User: The target is a DUF4864 domain-containing protein from Alphaproteobacteria: MQKINSFLKYSLIILFLSFKVEASVLSDKDEGDIINVVKLQLEAFQQDDFETAYSFASPIIKQIFKNADEFKRMVKSGYQAVYRPKSVNFGPVELIDGVPVLIVYLVDPDGIFVTATYTMQKQDNGEWLINGCILNKAVSDEI

The starting design is a 73-residue minibinder: DDDDDDELANELAWRFFSFFARVLSNPDPTKEELKEALEKMKELEKHADPPFAGPFERAIDILEEYIKKLEKQ

Predicted structure:
Amino acid sequence: MQKINSFLKYSLIILFLSFKVEASVLSDKDEGDIINVVKLQLEAFQQDDFETAYSFASPIIKQIFKNADEFKRMVKSGYQAVYRPKSVNFGPVELIDGVPVLIVYLVDPDGIFVTATYTMQKQDNGEWLINGCILNKAVSDEI
Amino acid sequence: DDDDDDELANELAWRFFSFFARVLSNPDPTKEELKEALEKMKELEKHADPPFAGPFERAIDILEEYIKKLEKQ
């Protein structure tokens, strides 16, 4: 049991790192589906529905955060701009080095502009999941 | 004082998962890039408070195993 679970975890990492061909050309449907997944996760955070929010995370993110409670704690502690944004504006869906990326322009609870870069991953069943989120604050020099 | 600690913890989490997300988004990372990310993640882990300690450890373990697989190639 333990050996099988460990093997599947590493197999998923390898699988994700080699996924690329269909991502080199994104359709209008792909763009819409990507935006919708992120929109639904942001809405789930607004409702404190962390089971639904967690369901949009990719398998590798679920290996890191064992359950929705762990995911919740990280989001509330480290990702306030996506947990309780004052403003959300969806930007472009782009391919960056063959990886589908959605840019979202946010204002965090303190009024700071934040750009969220979501890395997206298409599953074998055609479903899009969130494979990562990098937050970049518009930094006033806070030395 | 607790507010200052919360801001630091948020920044550490952001830095940690930013490095990891870059690894996940790179289809052909160099071994040097992965080792650099790993070292930065381990440095951030030294300052980890709950709730981040478990997730940081698991992310680091995943990256270490990936680097080991690349070294065998």

Where do they meet?

Expert: The binder's first and third helices cover a largely hydrophobic target patch: helical Ile60, Ile64 and Met74, loop residue Phe65, and strand residues Ile134 and Leu135. The target's Lys66, Glu70, Arg73 and Ser77 add polar groups. Every structure and verdict here comes from prediction, with no affinity measured. Each candidate is compared with the parent, the best design so far, and edits are always on the binder.

User: What happens with Asn26 to Asp, in a loop, and Lys69 to Ala, in the third helix?

Expert: The candidate ranks about level with the parent, so neither edit is kept. The pose shifts, Asp26 loses asparagine's faint contact with target Leu17, and Ala69 only grazes target Ile13. Both positions seem peripheral.

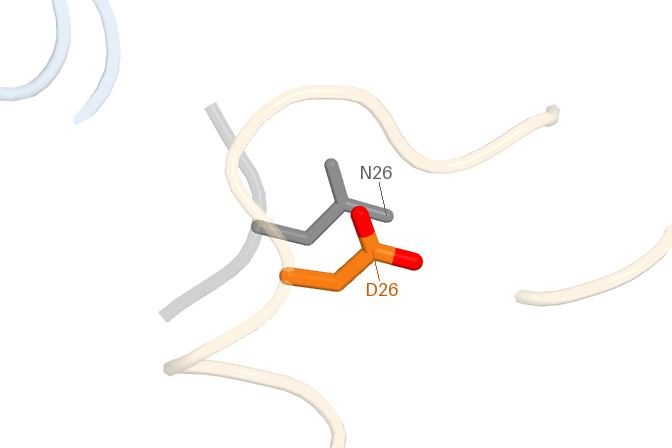
Asn26 to Asp, with the old side chain gray and the new one orange; target residues, blue in close-ups, are too distant to appear. Only one of the repeated predictions is pictured each time, with dashes for its possible hydrogen bonds; the discussion ignores those that don't recur across predictions.

User: And Phe20 to Ile with Ala21 to Ser, both in the first helix?

Expert: This scores far above the parent and replaces it. Ile20 rests on target Ile64, as phenylalanine does. Ser21 keeps alanine's contact with target Ile134, adds Gly132 and Cys133, and hydrogen-bonds to the Cys133 backbone. In the shifted pose, binder Phe16 gains target Ile64 and Phe65, and binder Ala13 gains Ser77. A small hydroxyl plausibly suits the strand's backbone, though neither edit is tested alone.

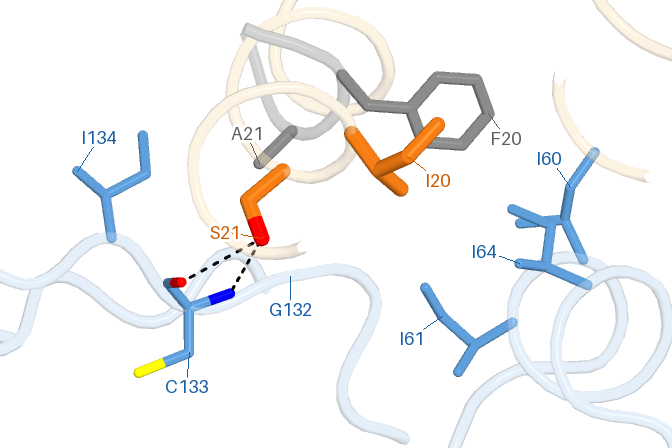
Phe20 to Ile and Ala21 to Ser, with target Ile64, Gly132, Cys133 and Ile134.

User: How about Ala59 to Met and Ile62 to Met, in the third helix?

Expert: The pair is computed to be strongly unfavorable, and no reliable pose emerges. In the parent, Ala59 sits against target Ile64, and Ile62 against Ile60, Gln63 and Ile64. Long, flexible methionines may crowd that fit despite being hydrophobic.

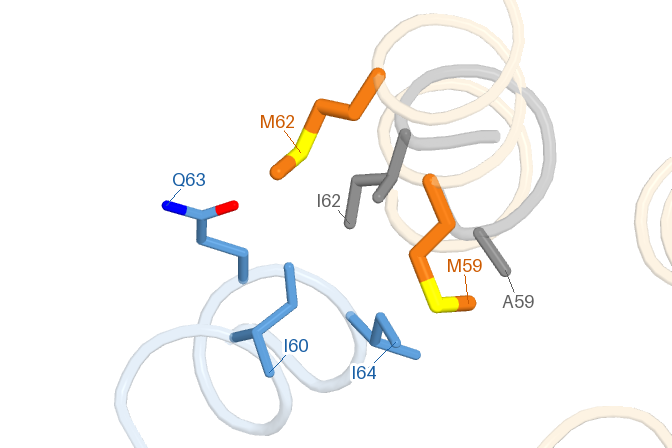
Ala59 to Met and Ile62 to Met, laid onto the parent's pose beside target Ile60, Gln63 and Ile64.

User: What about Ala13 to Arg and Arg22 to Lys, in the first helix?

Expert: The candidate ranks worse. Arg13 keeps alanine's contact with target Met74 but loses Ser77, while Lys22 only brushes target Ile134, where arginine packs. The binder shifts, breaking its Asn10 hydrogen bond to target Ser77 and drawing its Phe16 off Ile64 and Phe65. A long, charged residue may fit poorly at 13, but either edit could be responsible.

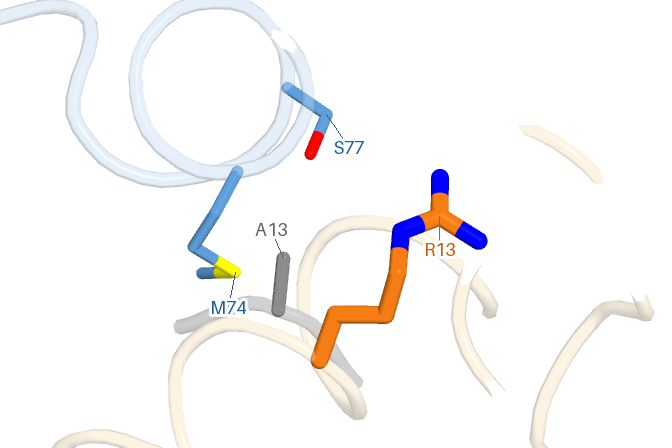
Ala13 to Arg near target Met74 and Ser77, with the parent laid onto the new pose.

User: Suppose Trp14, in the first helix, goes to Arg, and Asn26 to Asp?

Expert: It scores about the same, and the parent stays. Tryptophan spreads across target Gly78, Tyr79, Leu135 and Lys137, whereas arginine retains only Gly78. Binder Phe17 also loses target Phe71 and Val75, and position 26 has no stable partner either way. The contacts don't explain why these losses cost so little.

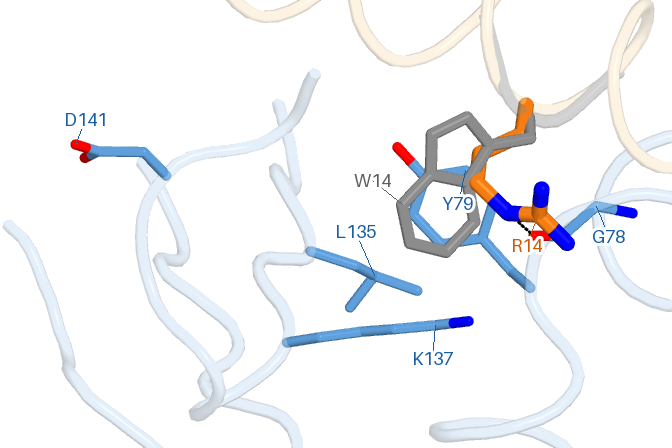
Trp14 to Arg, with target Gly78, Tyr79, Leu135 and Lys137.

User: How do Ser25 to Leu, in the first helix, and Ile62 to Gln fare?

Expert: They score far below the parent, and the complex cannot be placed with confidence. Ser25 lies lightly against target Val99 and Thr119, where leucine may be too bulky. Glutamine puts a polar amide where Ile62 meets target Ile60, Gln63 and Ile64. Either could do the damage.

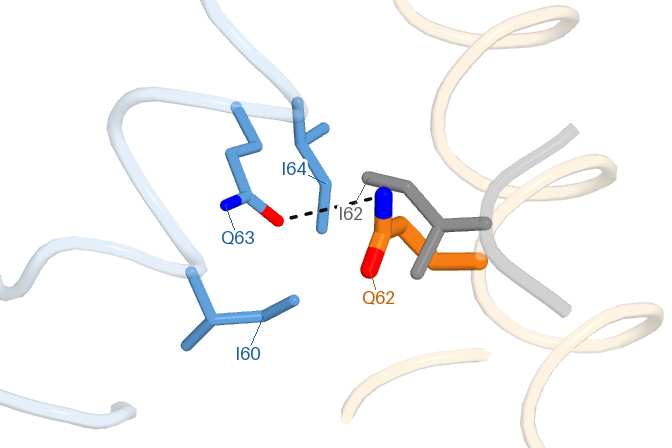
Ile62 to Gln, with target Ile60, Gln63 and Ile64.

User: And Ser25 to Thr alone?

Expert: That edit is computed to be unfavorable. Threonine trades serine's light contacts with target Val99 and Thr119 for a glancing one with Asn131. As the pose moves, binder Asn10 and Ala13 let go of target Ser77, and binder Phe16 leaves Ile64. Even one extra methyl here seems able to unsettle the helix's placement.

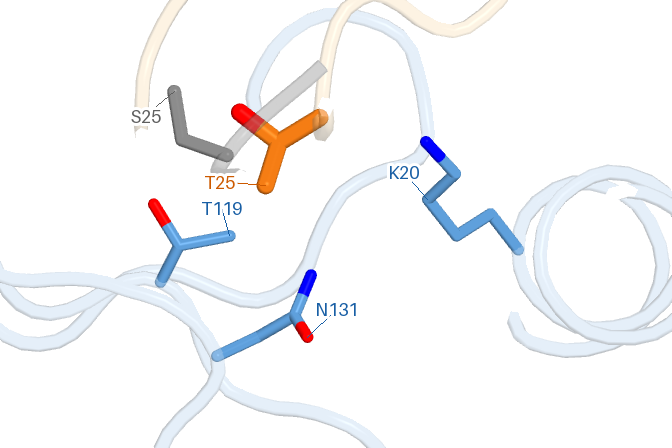
Ser25 to Thr, with target Lys20, Thr119 and Asn131.

User: What comes of Ala13 to Val with Phe17 to Val, in the first helix?

Expert: The candidate ranks far worse. Val13 keeps alanine's target partners, Met74 and Ser77. Phe17, however, nestles among target Phe65, Phe71, Met74, Val75 and Tyr79, and valine reaches only Met74 and Tyr79. Binder Phe16, Ser21 and Arg22 also shed contacts, although Pro55 gains target Ile64. The missing ring is the likelier cause, but the pair cannot settle that.

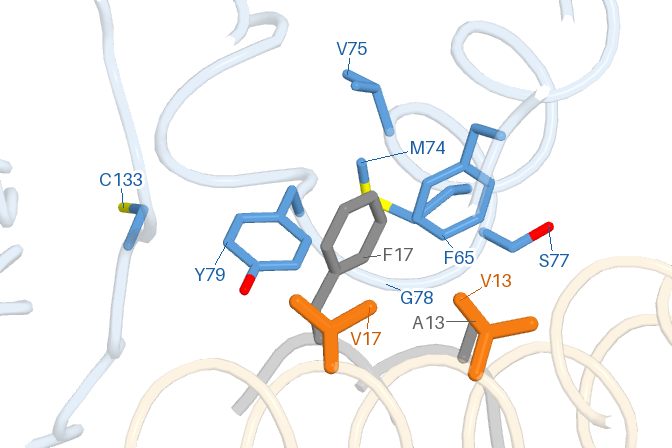
Ala13 to Val and Phe17 to Val, with target Phe65, Met74, Val75, Ser77 and Tyr79.

User: What does Phe17 to Val do by itself?

Expert: It scores far below the parent, so this edit alone suffices for a large loss. Val17 holds no lasting target contact, the pose shifts, and binder Asn10 and Ala13 detach from target Ser77. Valine is probably too short to fill the aromatic-rich pocket that the ring occupies.

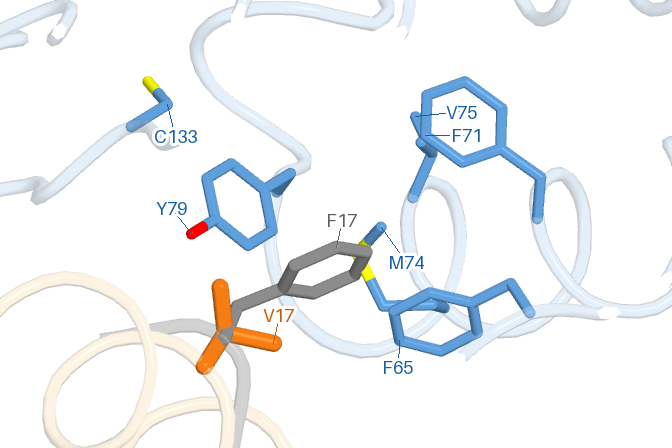
Phe17 to Val, with target Phe65, Phe71, Met74, Val75 and Tyr79.

User: How does Glu11 to Leu, in the first helix, compare?

Expert: It ranks worse, though neither side chain steadily touches the target. Binder Phe17 gains target Ile61, but binder Ala13 and Phe16 lose Met74, and Asn10 loses its hydrogen bond to target Ser77. The effect looks indirect, with no clear cause in the local contacts.

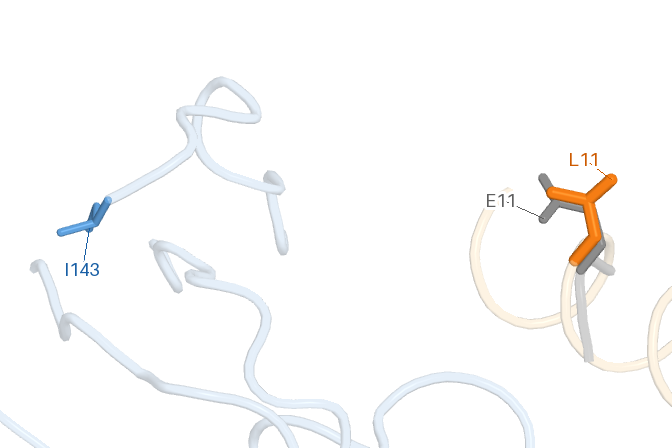
Glu11 to Leu, with target Ile143.

User: And Phe16 to His, in the same helix?

Expert: This is computed to be highly unfavorable, leaving no trustworthy pose. The parent's Phe16 lies against target Ile64, Phe65 and Met74. Histidine keeps a ring, but a smaller, polar one that presumably suits these nonpolar neighbors poorly.

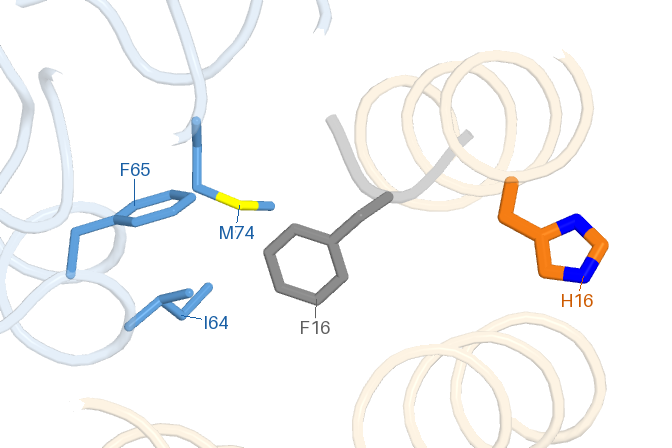
Phe16 to His, laid onto the parent's pose beside target Ile64, Phe65 and Met74.

User: What about Arg58 to Asp, in the third helix?

Expert: The candidate scores far below the parent and has no dependable pose. Arg58 hydrogen-bonds to the backbone of target Gln63 and Ile64 and forms a salt bridge with Glu70, while lying against the like-charged Lys66. Aspartate might suit that lysine, but it is short, cannot donate those hydrogen bonds and would likely repel Glu70.

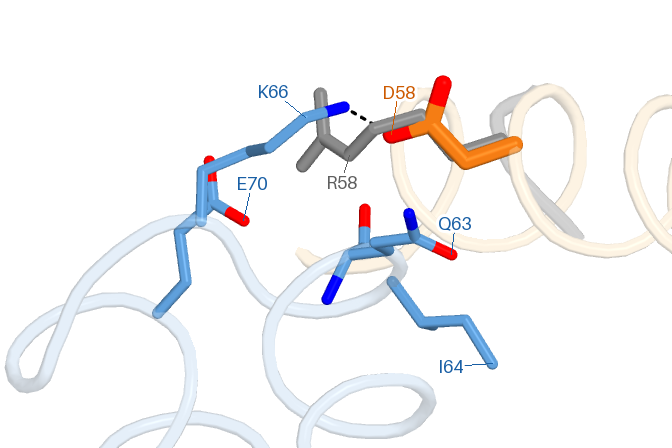
Arg58 to Asp, with target Gln63, Ile64, Lys66 and Glu70.

User: And Pro51 to Asp, also in the third helix?

Expert: This ranks better and becomes the parent. Proline only skims target Arg73, while aspartate packs against it. Opposite charges may help, although no salt bridge is predicted. Binder Ser18 gains a hydrogen bond to target Tyr79, and binder Phe17 exchanges Phe71 for Ile61, while binder Ala13 and Phe16 give up Met74.

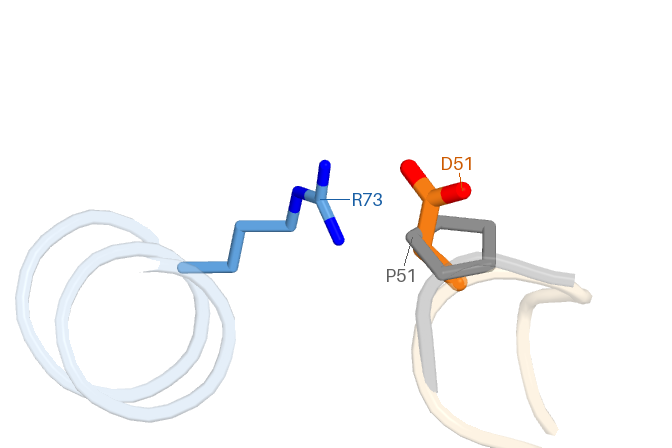
Pro51 to Asp, with target Arg73.

User: What happens with Asn10 to Ala and Phe17 to Val, in the first helix?

Expert: Together they rank far worse. Ala10 barely reaches target Ser77, which asparagine packs against. Of phenylalanine's target partners, Ile61, Phe65, Met74 and Tyr79, valine keeps only Phe65. The pose shifts, and binder Ser18 loses its hydrogen bond to target Tyr79. This fits the earlier Val17 results, leaving Ala10's share unknown.

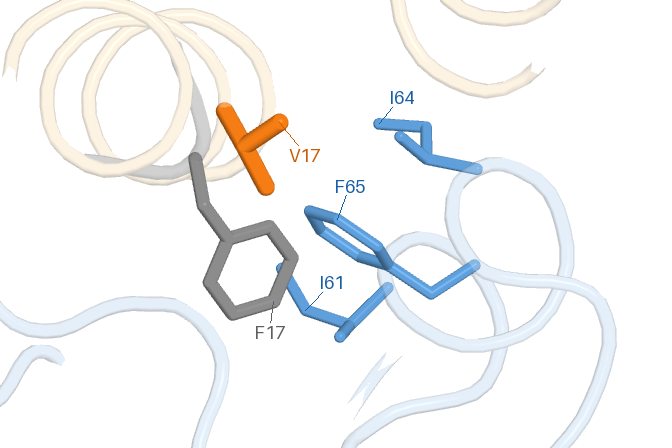
Phe17 to Val near target Ile61, Ile64 and Phe65, with the parent laid onto the new pose.

User: How about Ala13 to Ile with Trp14 to Gln?

Expert: The result is computed to be roughly neutral, so the parent remains. Position 13 moves from target Ser77 to Gly78. Gln14 keeps tryptophan's contacts with target Gly78 and Leu135 but loses the hydrogen bond to the Leu135 backbone. Binder Asn10 gains one to the target's Ser77 backbone, while binder Phe16 and Phe17 lose some packing. Gains and losses may cancel.

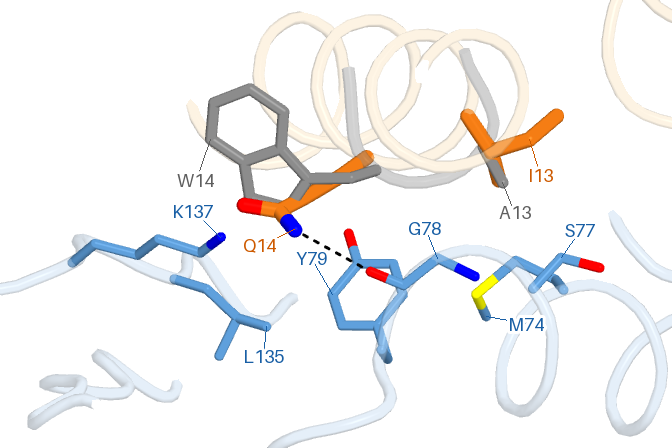
Ala13 to Ile and Trp14 to Gln, with target Ser77, Gly78 and Leu135.

User: And Ala9 to Gln, in the first helix, with Ala13 to Ile?

Expert: This candidate scores above the parent, and both edits carry forward. Position 9 has no steady partner before or after. Ile13 keeps alanine's contact with target Ser77 and adds Gly78, though binder Phe16 loses target Ile64 and Phe65, and binder Phe17 loses Ile61. Isoleucine may cover the surface beside the glycine better, but no candidate isolates it.

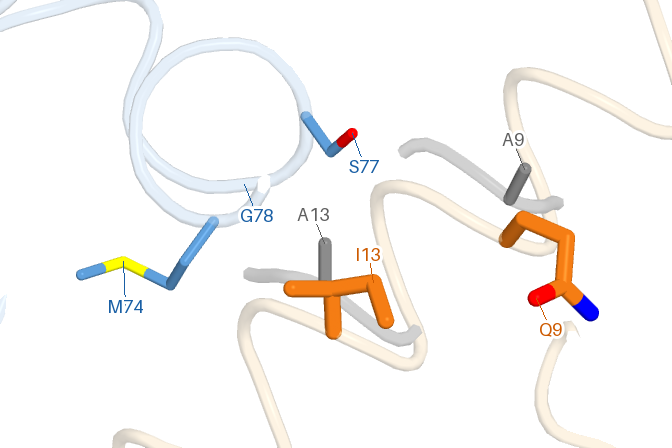
Ala9 to Gln and Ala13 to Ile, with target Met74, Ser77 and Gly78 and the parent laid onto the new pose.

User: What about Asn10 to His with Ser25 to Asn?

Expert: The pair is computed to be unfavorable. His10 still touches target Ser77 but lacks asparagine's hydrogen bond to its backbone. Asn25 preserves both the packing and the hydrogen bond that serine makes with target Thr119 in this parent. The lost bond is a plausible cause, though extra bulk at 25 could also matter.

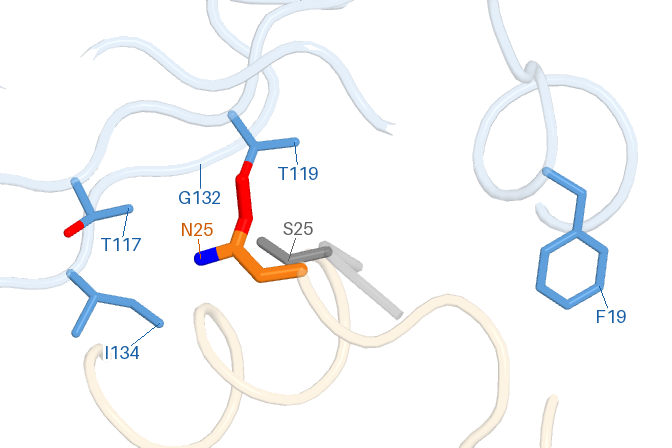
Ser25 to Asn, with target Thr117, Thr119, Gly132 and Ile134.

User: Which design is best overall?

Expert: The one combining Ala9 to Gln, Ala13 to Ile, Phe20 to Ile, Ala21 to Ser and Pro51 to Asp. It ranks far better than the start, with a confidently predicted interface. Its sequence is: DDDDDDELQNELIWRFFSFISRVLSNPDPTKEELKEALEKMKELEKHADPDFAGPFERAIDILEEYIKKLEKQ

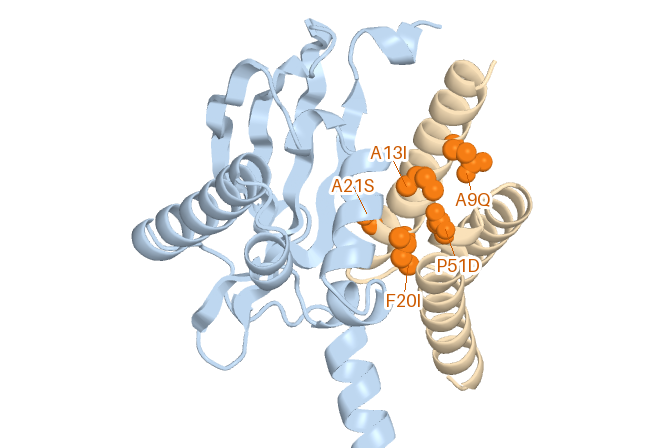
The final complex, with the target pale blue, the binder pale orange and side chains that differ from the start as orange spheres.

User: So what does this target want from a binder?

Expert: The predictions favor a large aromatic at binder position 17, among target Phe65, Met74 and Tyr79, and arginine at 58, reaching target Glu70 and the Gln63 and Ile64 backbone. Compact hydrophobic residues, binder Ala59 and Ile62, suit the surface around target Ile64, though they are only edited in pairs. Binder Asn10 and Ile13 cover the target's Ser77 region, and small serines at 21 and 25 face its Ile134 and Thr119.

Binder Ile20 with Ser21 is favored as a pair, as is Asp51 alone, although Ile20 and Asp51 hold no steady contact in the final model. Binder positions 14, 26 and 69 appear more tolerant.

The predictions argue against shrinking binder Phe17, making Phe16 polar, reversing the charge at 58, enlarging Ser25, putting leucine at 11 or placing methionines at both 59 and 62.